The starting design is a 63-residue minibinder that sits against the strands of a CopC domain-containing protein from Alphaproteobacteria. All structures and binding outcomes described here are computed predictions, and none has been measured in an assay.

Target sequence, which may be one domain of the protein: MATKLPRALLFSILVSTLFWPSQAAAHAIVVASSPQPRQIVSQSELEIELRFNSRIDRARSRLTLLGPDGAPKALALKDTGVGERLEASAKGLEKGAYRLLWQALSVDGHVTHGEIPFEVER

Starting binder sequence: DEYYFDEEIYEELYEIFGDELDILLKNYEGIDLYYKRYKDSDGKYIYFVYPKDDPDNWFMLVA

Predicted complex (target, then binder):
């Protein structure tokens, strides 16, 4: 039982998937992330990893961190070229709510985007 | 501030991004777009481009 997701989280995921448009094209989407959605972290430095369901053009993909002050900061990607992961480091994180904004260009030429919320506590 | 995404900003961003800009704009044909520009602490410019009535349907460019 300890490995089950809480029902509120499962309900939120289900509701979100019900409201997404039905698209015929294969779009790159995040299938795993660190930080996970709504994760609470306790450090001021963070290794960020997004894993996608398909291969992406990392040179034409973007990560941007939106912090509590509302000012976005572009994150430098660790690798370029074709792959299935976006990786970056964030440093100097203050306490507060964050949104990790991502944009991916799939090798099929489709652009997708999304957000991963998380919080920094000490 | 929010600005209208007109031919002037299109030409400016095209000089930087080339075909990448056209790839991003393909999903917005016939839609009036607006943008906000930010300068981050490393001096990079971040553009968020979106329809005024659907700002969650954005794309971004980083220069």
């Amino acid at each position: 039982m300890a490995t089950k997701l809480p029902r509120a989280l499962l309900f939120s995921i289900l509701v979100s998937t019900l409201f997404w448009p039905s698209q015929a094209a294969a779009h790159a989407i995040v299938v795993a992330s660190s930080p996970q959605p709504r994760q609470i972290v306790s450090q001021s430095e963070l290794e960020i990893e997004l894993r996608f369901n398909s291969r992406i053009d990392r040179a034409r993909s973007r990560l941007t961190l939106l912090g509590p002050d509302g000012a976005p900061k572009a994150l430098a990607l660790k690798d370029t070229g074709v792959g299935e992961r976006l990786e970056a480091s964030a440093k100097g994180l203050e306490k507060g709510a964050y949104r990790l904004l991502w944009q991916a260009l799939s090798v099929d030429g489709h652009v997708t985007h999304g957000e991963i919320p998380f919080e920094v506590e000490r | 501030d929010e600005y209208y995404f007109d031919e002037e900003i299109y030409e400016e961003l095209y000089e930087i991004f080339g075909d990448e800009l056209d790839i991003l704009l393909k999903n917005y044909e016939g839609i009036d777009l607006y943008y906000k520009r930010y300068k981050d602490s490393d001096g990079k410019y971040i553009y968020f481009v979106y329809p005024k009535d659907d700002p969650d349907n954005w794309f971004m460019l980083v220069a």

At the center of the interface, M60 on the binder's third strand lies against target R62, T64, L101, W102 and Q103, with a backbone hydrogen bond to Q103. Binder V62 meets target R62 and A74. In the preceding loop, binder W58 covers target L101 and H113, and both it and binder D56 form backbone hydrogen bonds to H113.

To one side, binder Y38, D40, I46 and F48 gather around the target's P72–K73–A74 segment, while binder S41 and D42 make polar contacts with K73. Elsewhere, the binder's second helix places E20 beside target R60 and R62, and L24 against target V111. Each round mutates the best design so far and is compared with it.

Round 1 introduces D32E and K44I, and the predicted binding call is a gain. On the binder's second strand, K44 only grazes target A74, whereas I44 packs against it, although binder V62 loses its own contact with that alanine. Binder loop position 32 has no steady target contact before or after. A better nonpolar match to the alanine's methyl group is the likely explanation, but neither mutation is tested alone. Both are carried forward.

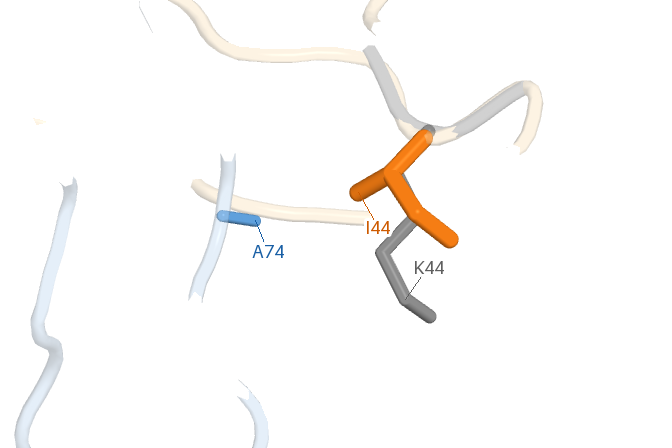
K44I beside target A74, with the old side chain in gray, the new one in orange and the target's residues in blue. Here and below, any dashes link polar atoms that lie close in one sampled model; some don't hold up in repeat predictions, and the text doesn't count them.

Round 2 combines L24R and D42I. In short, predicted binding is far worse. The binder can no longer be placed reliably, so its new contacts are unknown. Previously, L24 rested on target V111 and D42 formed a salt bridge with target K73. Putting charge on a nonpolar patch and removing the acid from an ion pair could each be costly.

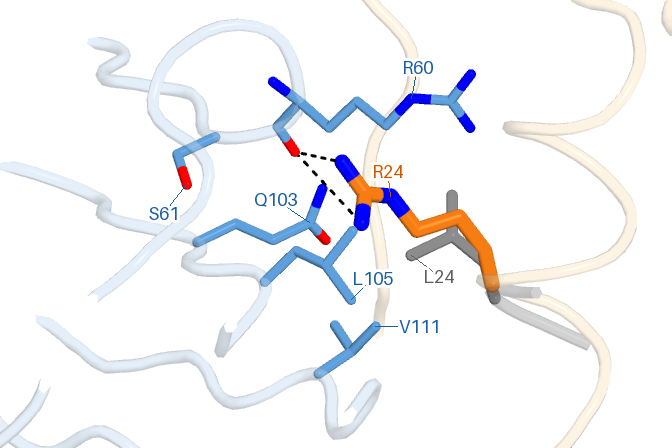
L24R with target R60, Q103, L105 and V111.

In round 3, with I23E and L24I, modelled binding deteriorates versus the best design so far. Binder I23 brushes target R60, L105 and V111, but E23 keeps no steady contact. Next to it, I24 only skims target Q103 and V111, in place of leucine's firmer packing on V111. The helix appears to lose nonpolar contact, to which either mutation may contribute.

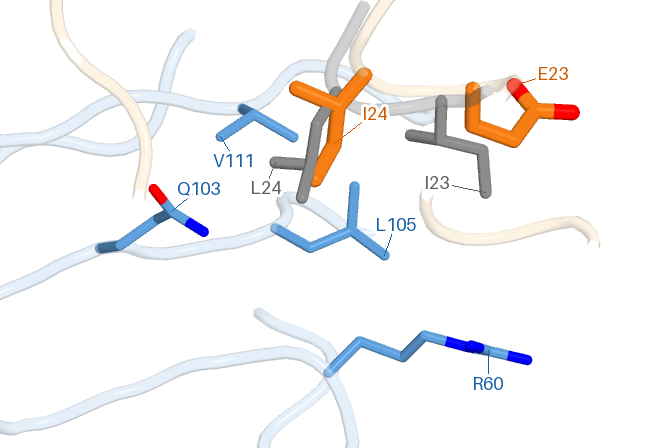
L24I and I23E with target R60, Q103, L105 and V111.

Round 4 tests D40V and D56G, for which the predicted binding call is a large loss. No dependable bound arrangement emerges. Binder D40 had packed against target K73 and hydrogen-bonded to the backbone of target A74, a bond that a valine side chain cannot make. Glycine could in principle keep the backbone bond from binder D56 to target H113, but it may loosen the loop.

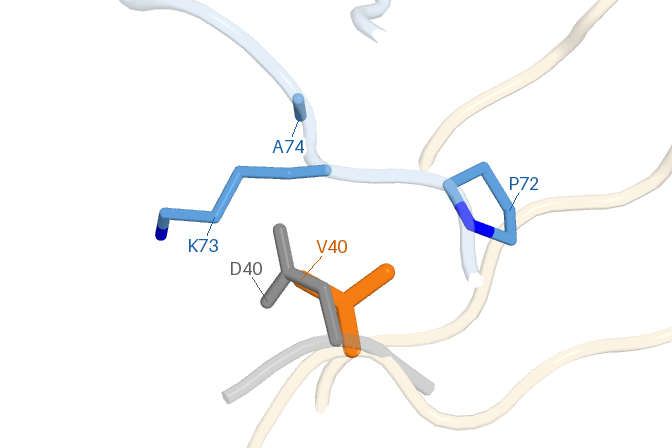
D40V laid onto the earlier design's pose, with target P72, K73 and A74.

Round 5 makes the single mutation W58T. Put briefly, the prediction is much worse. Tryptophan spans target L101 and H113 and holds a backbone hydrogen bond to H113, while the threonine variant has no clear docking position. The small side chain probably cannot replace the broad indole surface, which may also steady the loop for backbone pairing.

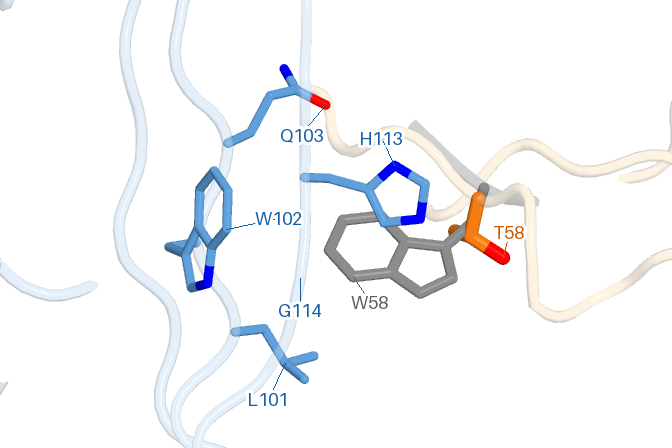
W58T laid onto the earlier design's pose, with target L101, W102, Q103 and H113.

With F59V and V62P in round 6, computed binding declines. Binder position 59 stays in light contact with target Q103 and now also grazes target V111. Binder P62 meets target R62 as valine did, but the pose shifts. Proline lacks an amide hydrogen and restricts the backbone, so it may distort the third strand, although this pair cannot establish that.

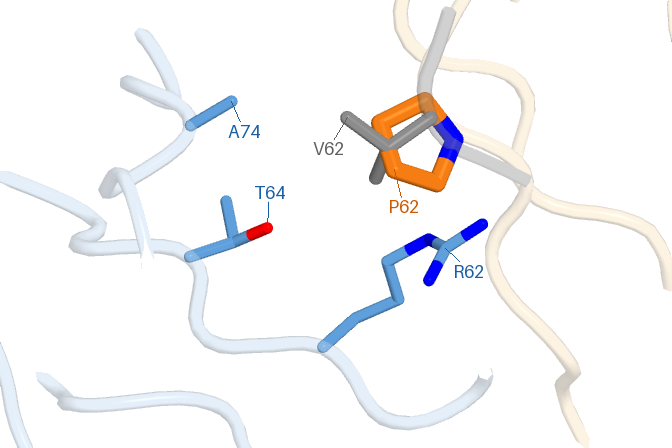
V62P with target R62, T64 and A74.

For I46F and M60E in round 7, the predicted call is a large loss. The binder's placement becomes uncertain. Its I46 had fitted against target P72, K73 and A74, where a phenyl ring may be too bulky. Glutamate at binder position 60 brings a charge to the surface that methionine covered, including target L101 and W102, and burying it there would plausibly be costly.

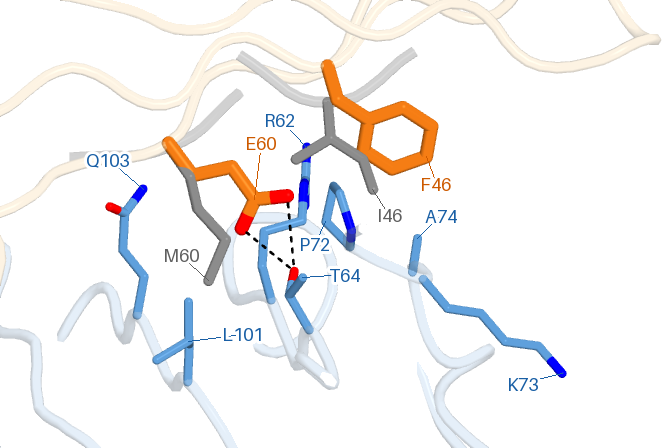
M60E and I46F with target R62, T64, P72, K73, A74, L101 and Q103.

Round 8 changes the same positions with I46E and M60Q. In sum, expected binding is far worse, and no reliable complex is obtained. Glutamine is close to methionine in size but polar, and glutamate replaces the hydrocarbon that lay against target P72 and A74. The result suggests that at least one of these binder positions needs nonpolar character.

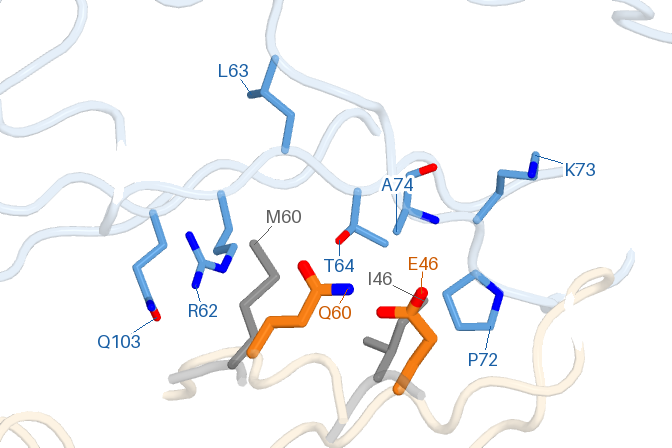
M60Q and I46E laid onto the earlier design's pose, with target R62, T64, P72, K73, A74 and Q103.

In round 9, with D40E and F48L, modelled binding deteriorates sharply. Both mutations are chemically conservative, yet the binder finds no well-defined pose. The extra methylene in E40 may misplace the carboxylate that bonded to the backbone of target A74, and L48 may fail to bridge target P72 and L101 as phenylalanine did.

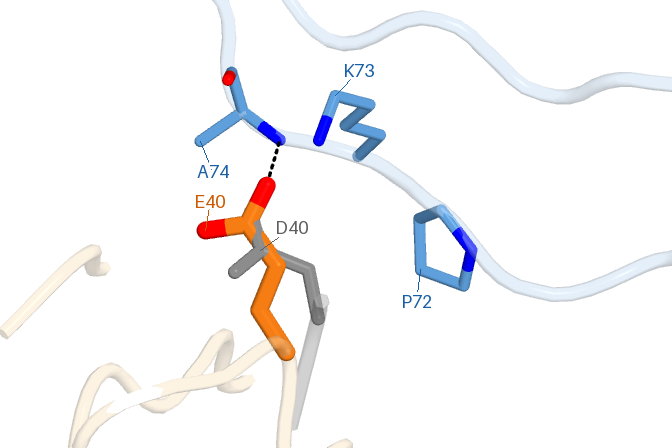
D40E with target P72, K73 and A74.

Round 10 pairs D40Y with I46R, and the computed binding call is a large loss. The new pose is too uncertain to interpret, but both original residues lay against target K73 and A74. Tyrosine removes an acid beside that lysine and adds bulk, while arginine brings a like charge close to it. Crowding and repulsion are both plausible.

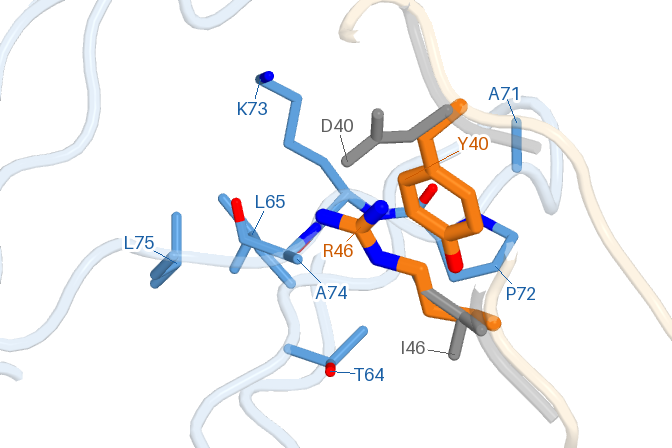
D40Y and I46R laid onto the earlier design's pose, with target T64, P72, K73 and A74.

Round 11 introduces I23Q and F48N. The prediction, in brief, is far worse. Binder Q23 packs against target L105, which isoleucine only brushed, and binder D19 gains a salt bridge to target R60. However, N48 gives up phenylalanine's contacts with target P72 and L101, and binder M60 no longer packs against target W102. The loss of central packing seems to outweigh the additions along the helix.

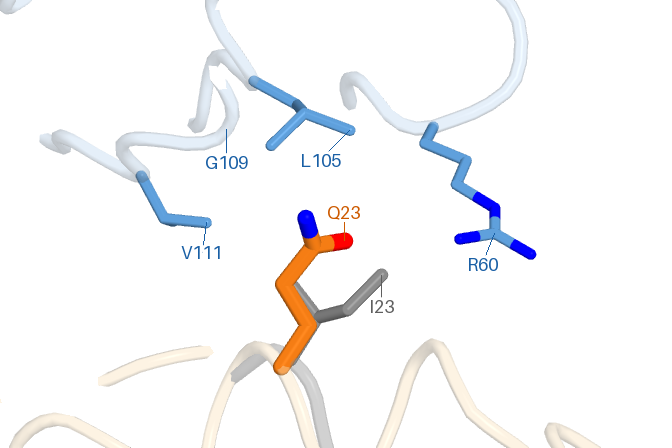
I23Q with target R60, L105, G109 and V111.

With S41E and V49I in round 12, predicted binding improves over the best design so far. The hydrogen bond from binder S41 to target K73 gives way to a salt bridge, and the longer E41 also lies along the lysine. Binder position 49 makes no steady target contact as either residue. Better charge pairing is the more evident explanation, though an indirect effect of V49I cannot be excluded. Both mutations are kept, joining D32E and K44I.

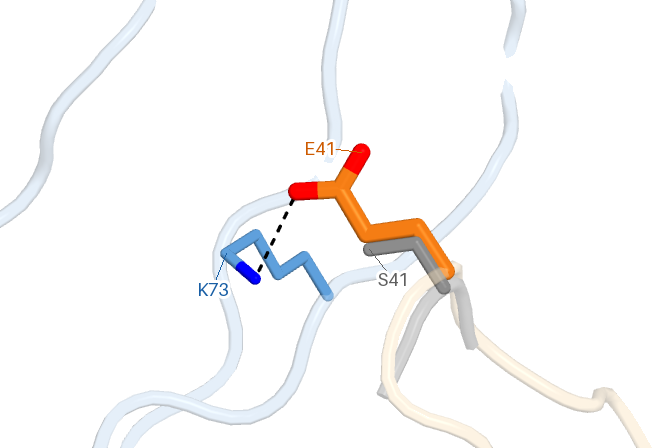
S41E with target K73.

Round 13 tests E41K and I46Y, and the predicted call is a large loss. No trustworthy pose remains. Lysine replaces a salt-bridge partner of target K73 with a charge that should repel it. Tyrosine, like the earlier phenylalanine, may also be too large for the place that binder I46 occupies against target P72, K73 and A74.

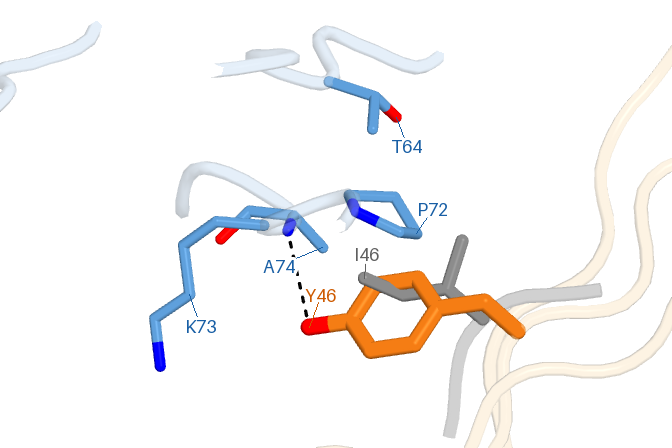
I46Y with target T64, P72, K73 and A74.

Round 14 combines E20N and L24Y. Summed up, modelled binding is much worse. The salt bridge from binder E20 to target R62 disappears, and N20 instead contacts and hydrogen-bonds to target R60. Binder Y24 still meets target V111 and adds a hydrogen bond to the R60 backbone. The pose shifts, and the new bonds apparently do not make up for the lost ion pair or the displacement.

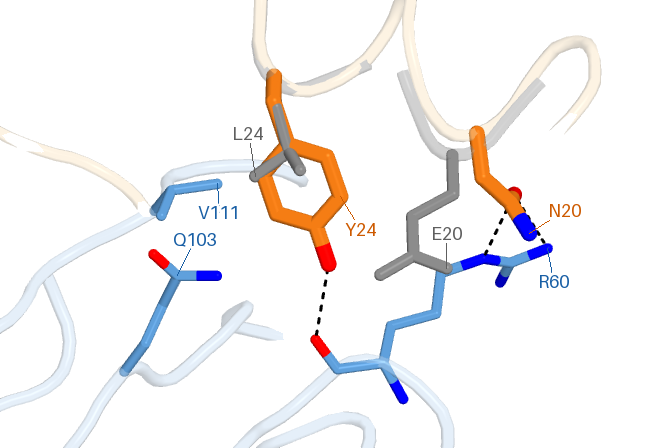
L24Y and E20N with target R60, Q103 and V111, the old binder laid onto the new pose.

In round 15, with M60F alone, computed binding falls steeply. The binder adopts a different pose, in which F60 lies against target L101, W102 and H113. Methionine's contacts with target R62, T64 and Q103 are gone, including the backbone hydrogen bond. Hydrophobicity alone thus appears insufficient, and a flexible, unbranched chain probably fits this surface in a way that a rigid ring cannot.

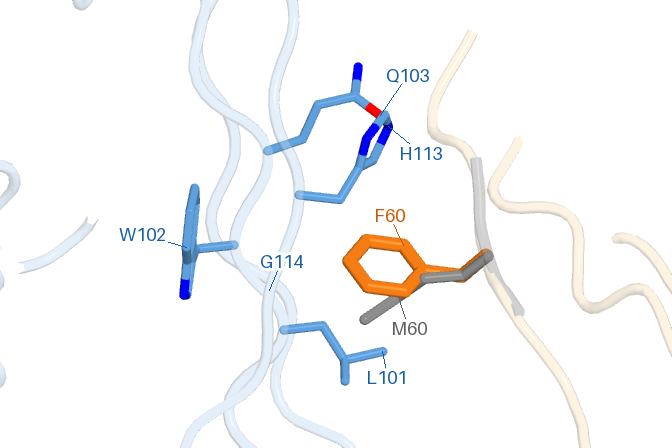
M60F with target L101, W102, Q103 and H113, the old binder laid onto the new pose.

For I44W in round 16, the predicted binding call is a large loss. Tryptophan packs against target A74 as isoleucine did, while binder E20 and V62 regain contact with target R60 and A74, respectively. These contacts do not explain the result. Taken with the original lysine, it suggests a preference for a compact nonpolar side chain here.

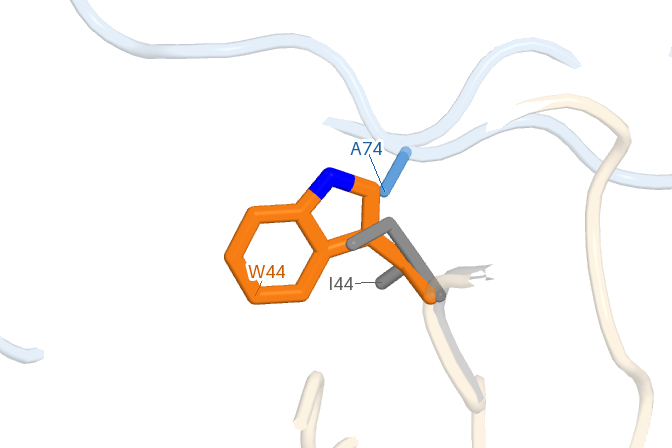
I44W with target A74.

Round 17 introduces N57H and F59T. In a word, the prediction is neutral. Binder position 57 only grazes target H113 before and after, while T59 turns a light contact with target Q103 into a hydrogen bond. Such a bond may do little more than replace one with water. Neither mutation is carried forward.

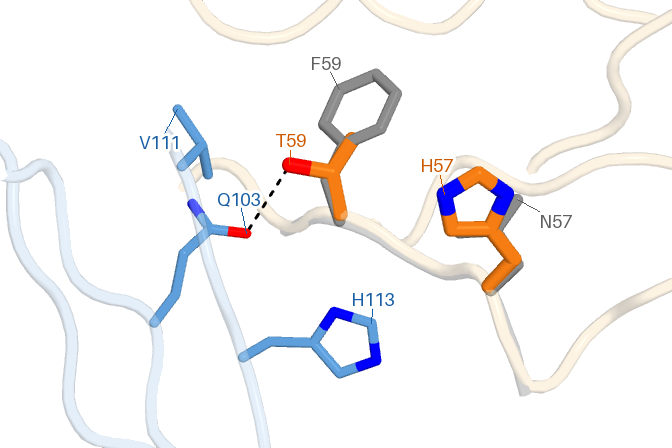
F59T and N57H with target Q103, V111 and H113.

With L24I alone in round 18, expected binding deteriorates versus the best design so far. Isoleucine keeps the packing against target V111 and binder E20 gains contact with target R60, but binder W58 loses its packing on target L101. Moving the side-chain branch closer to the backbone may subtly alter how the binder sits. The result also suggests that L24I contributed to the loss in round 3.

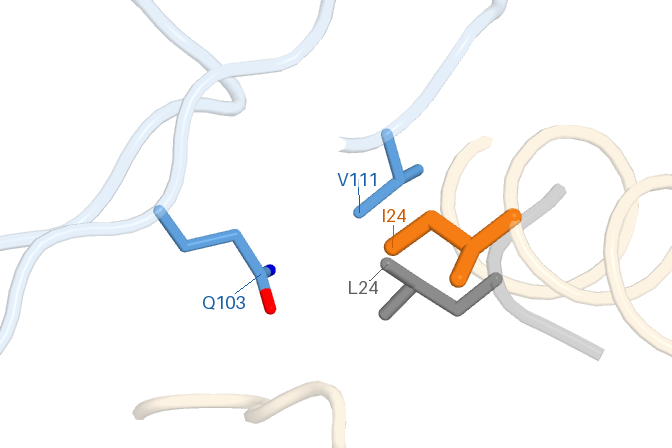
L24I with target Q103 and V111.

Round 19 tests F59V alone, and the predicted binding call is a gain. Valine, like phenylalanine, makes only glancing contact with target Q103, so local contacts do not explain the improvement. Elsewhere, binder K26 gains a hydrogen bond to the backbone of target G109, perhaps because a smaller but still nonpolar residue lets the helix settle differently. F59V is kept. Its result points to V62P as the likely liability in round 6, although the two rounds start from different designs.

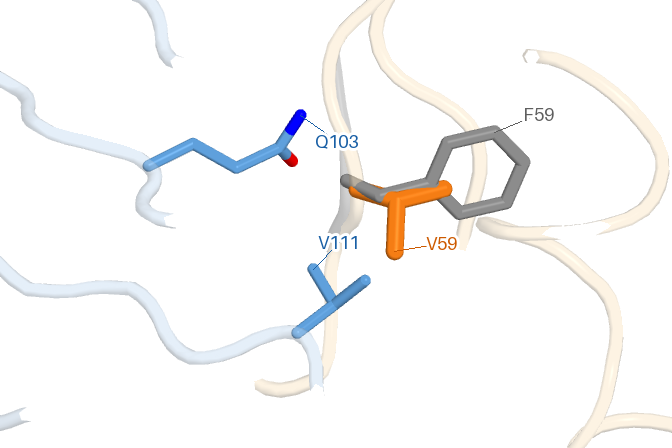
F59V with target Q103 and V111.

The best design overall carries D32E, S41E, K44I, V49I and F59V. It is predicted to bind far better than the starting design, and its interface is modelled with confidence.

Final binder sequence: DEYYFDEEIYEELYEIFGDELDILLKNYEGIELYYKRYKDEDGIYIYFIYPKDDPDNWVMLVA

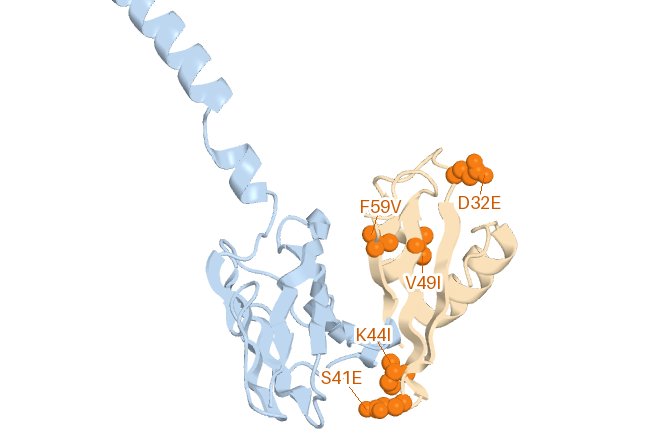
The whole final complex, with the target in pale blue, the binder in pale orange and the side chains that differ from the start as orange spheres.

Against this target, the predictions favor a closely fitted nonpolar center, supported by backbone hydrogen bonds to target Q103 and H113. Single mutations give the clearest support for a flexible methionine at binder position 60 and a broad tryptophan at 58. They also favor leucine over isoleucine at 24, facing target V111, isoleucine over tryptophan at 44, facing target A74, and valine over phenylalanine at 59. Binder I46 and F48 appear worth keeping, though that evidence comes only from paired mutations.

Around this center, the predictions favor acids opposite the target's basic residues, again on paired evidence: binder D40, E41 and D42 around target K73, and binder E20 against target R62. They disfavor variants that put positive charge near target K73, polar or charged side chains at the nonpolar packing positions, aromatic rings at binder positions 44, 46 or 60, or proline at 62. Added contacts at the rim do not rescue predicted binding when central packing is lost or the pose is displaced.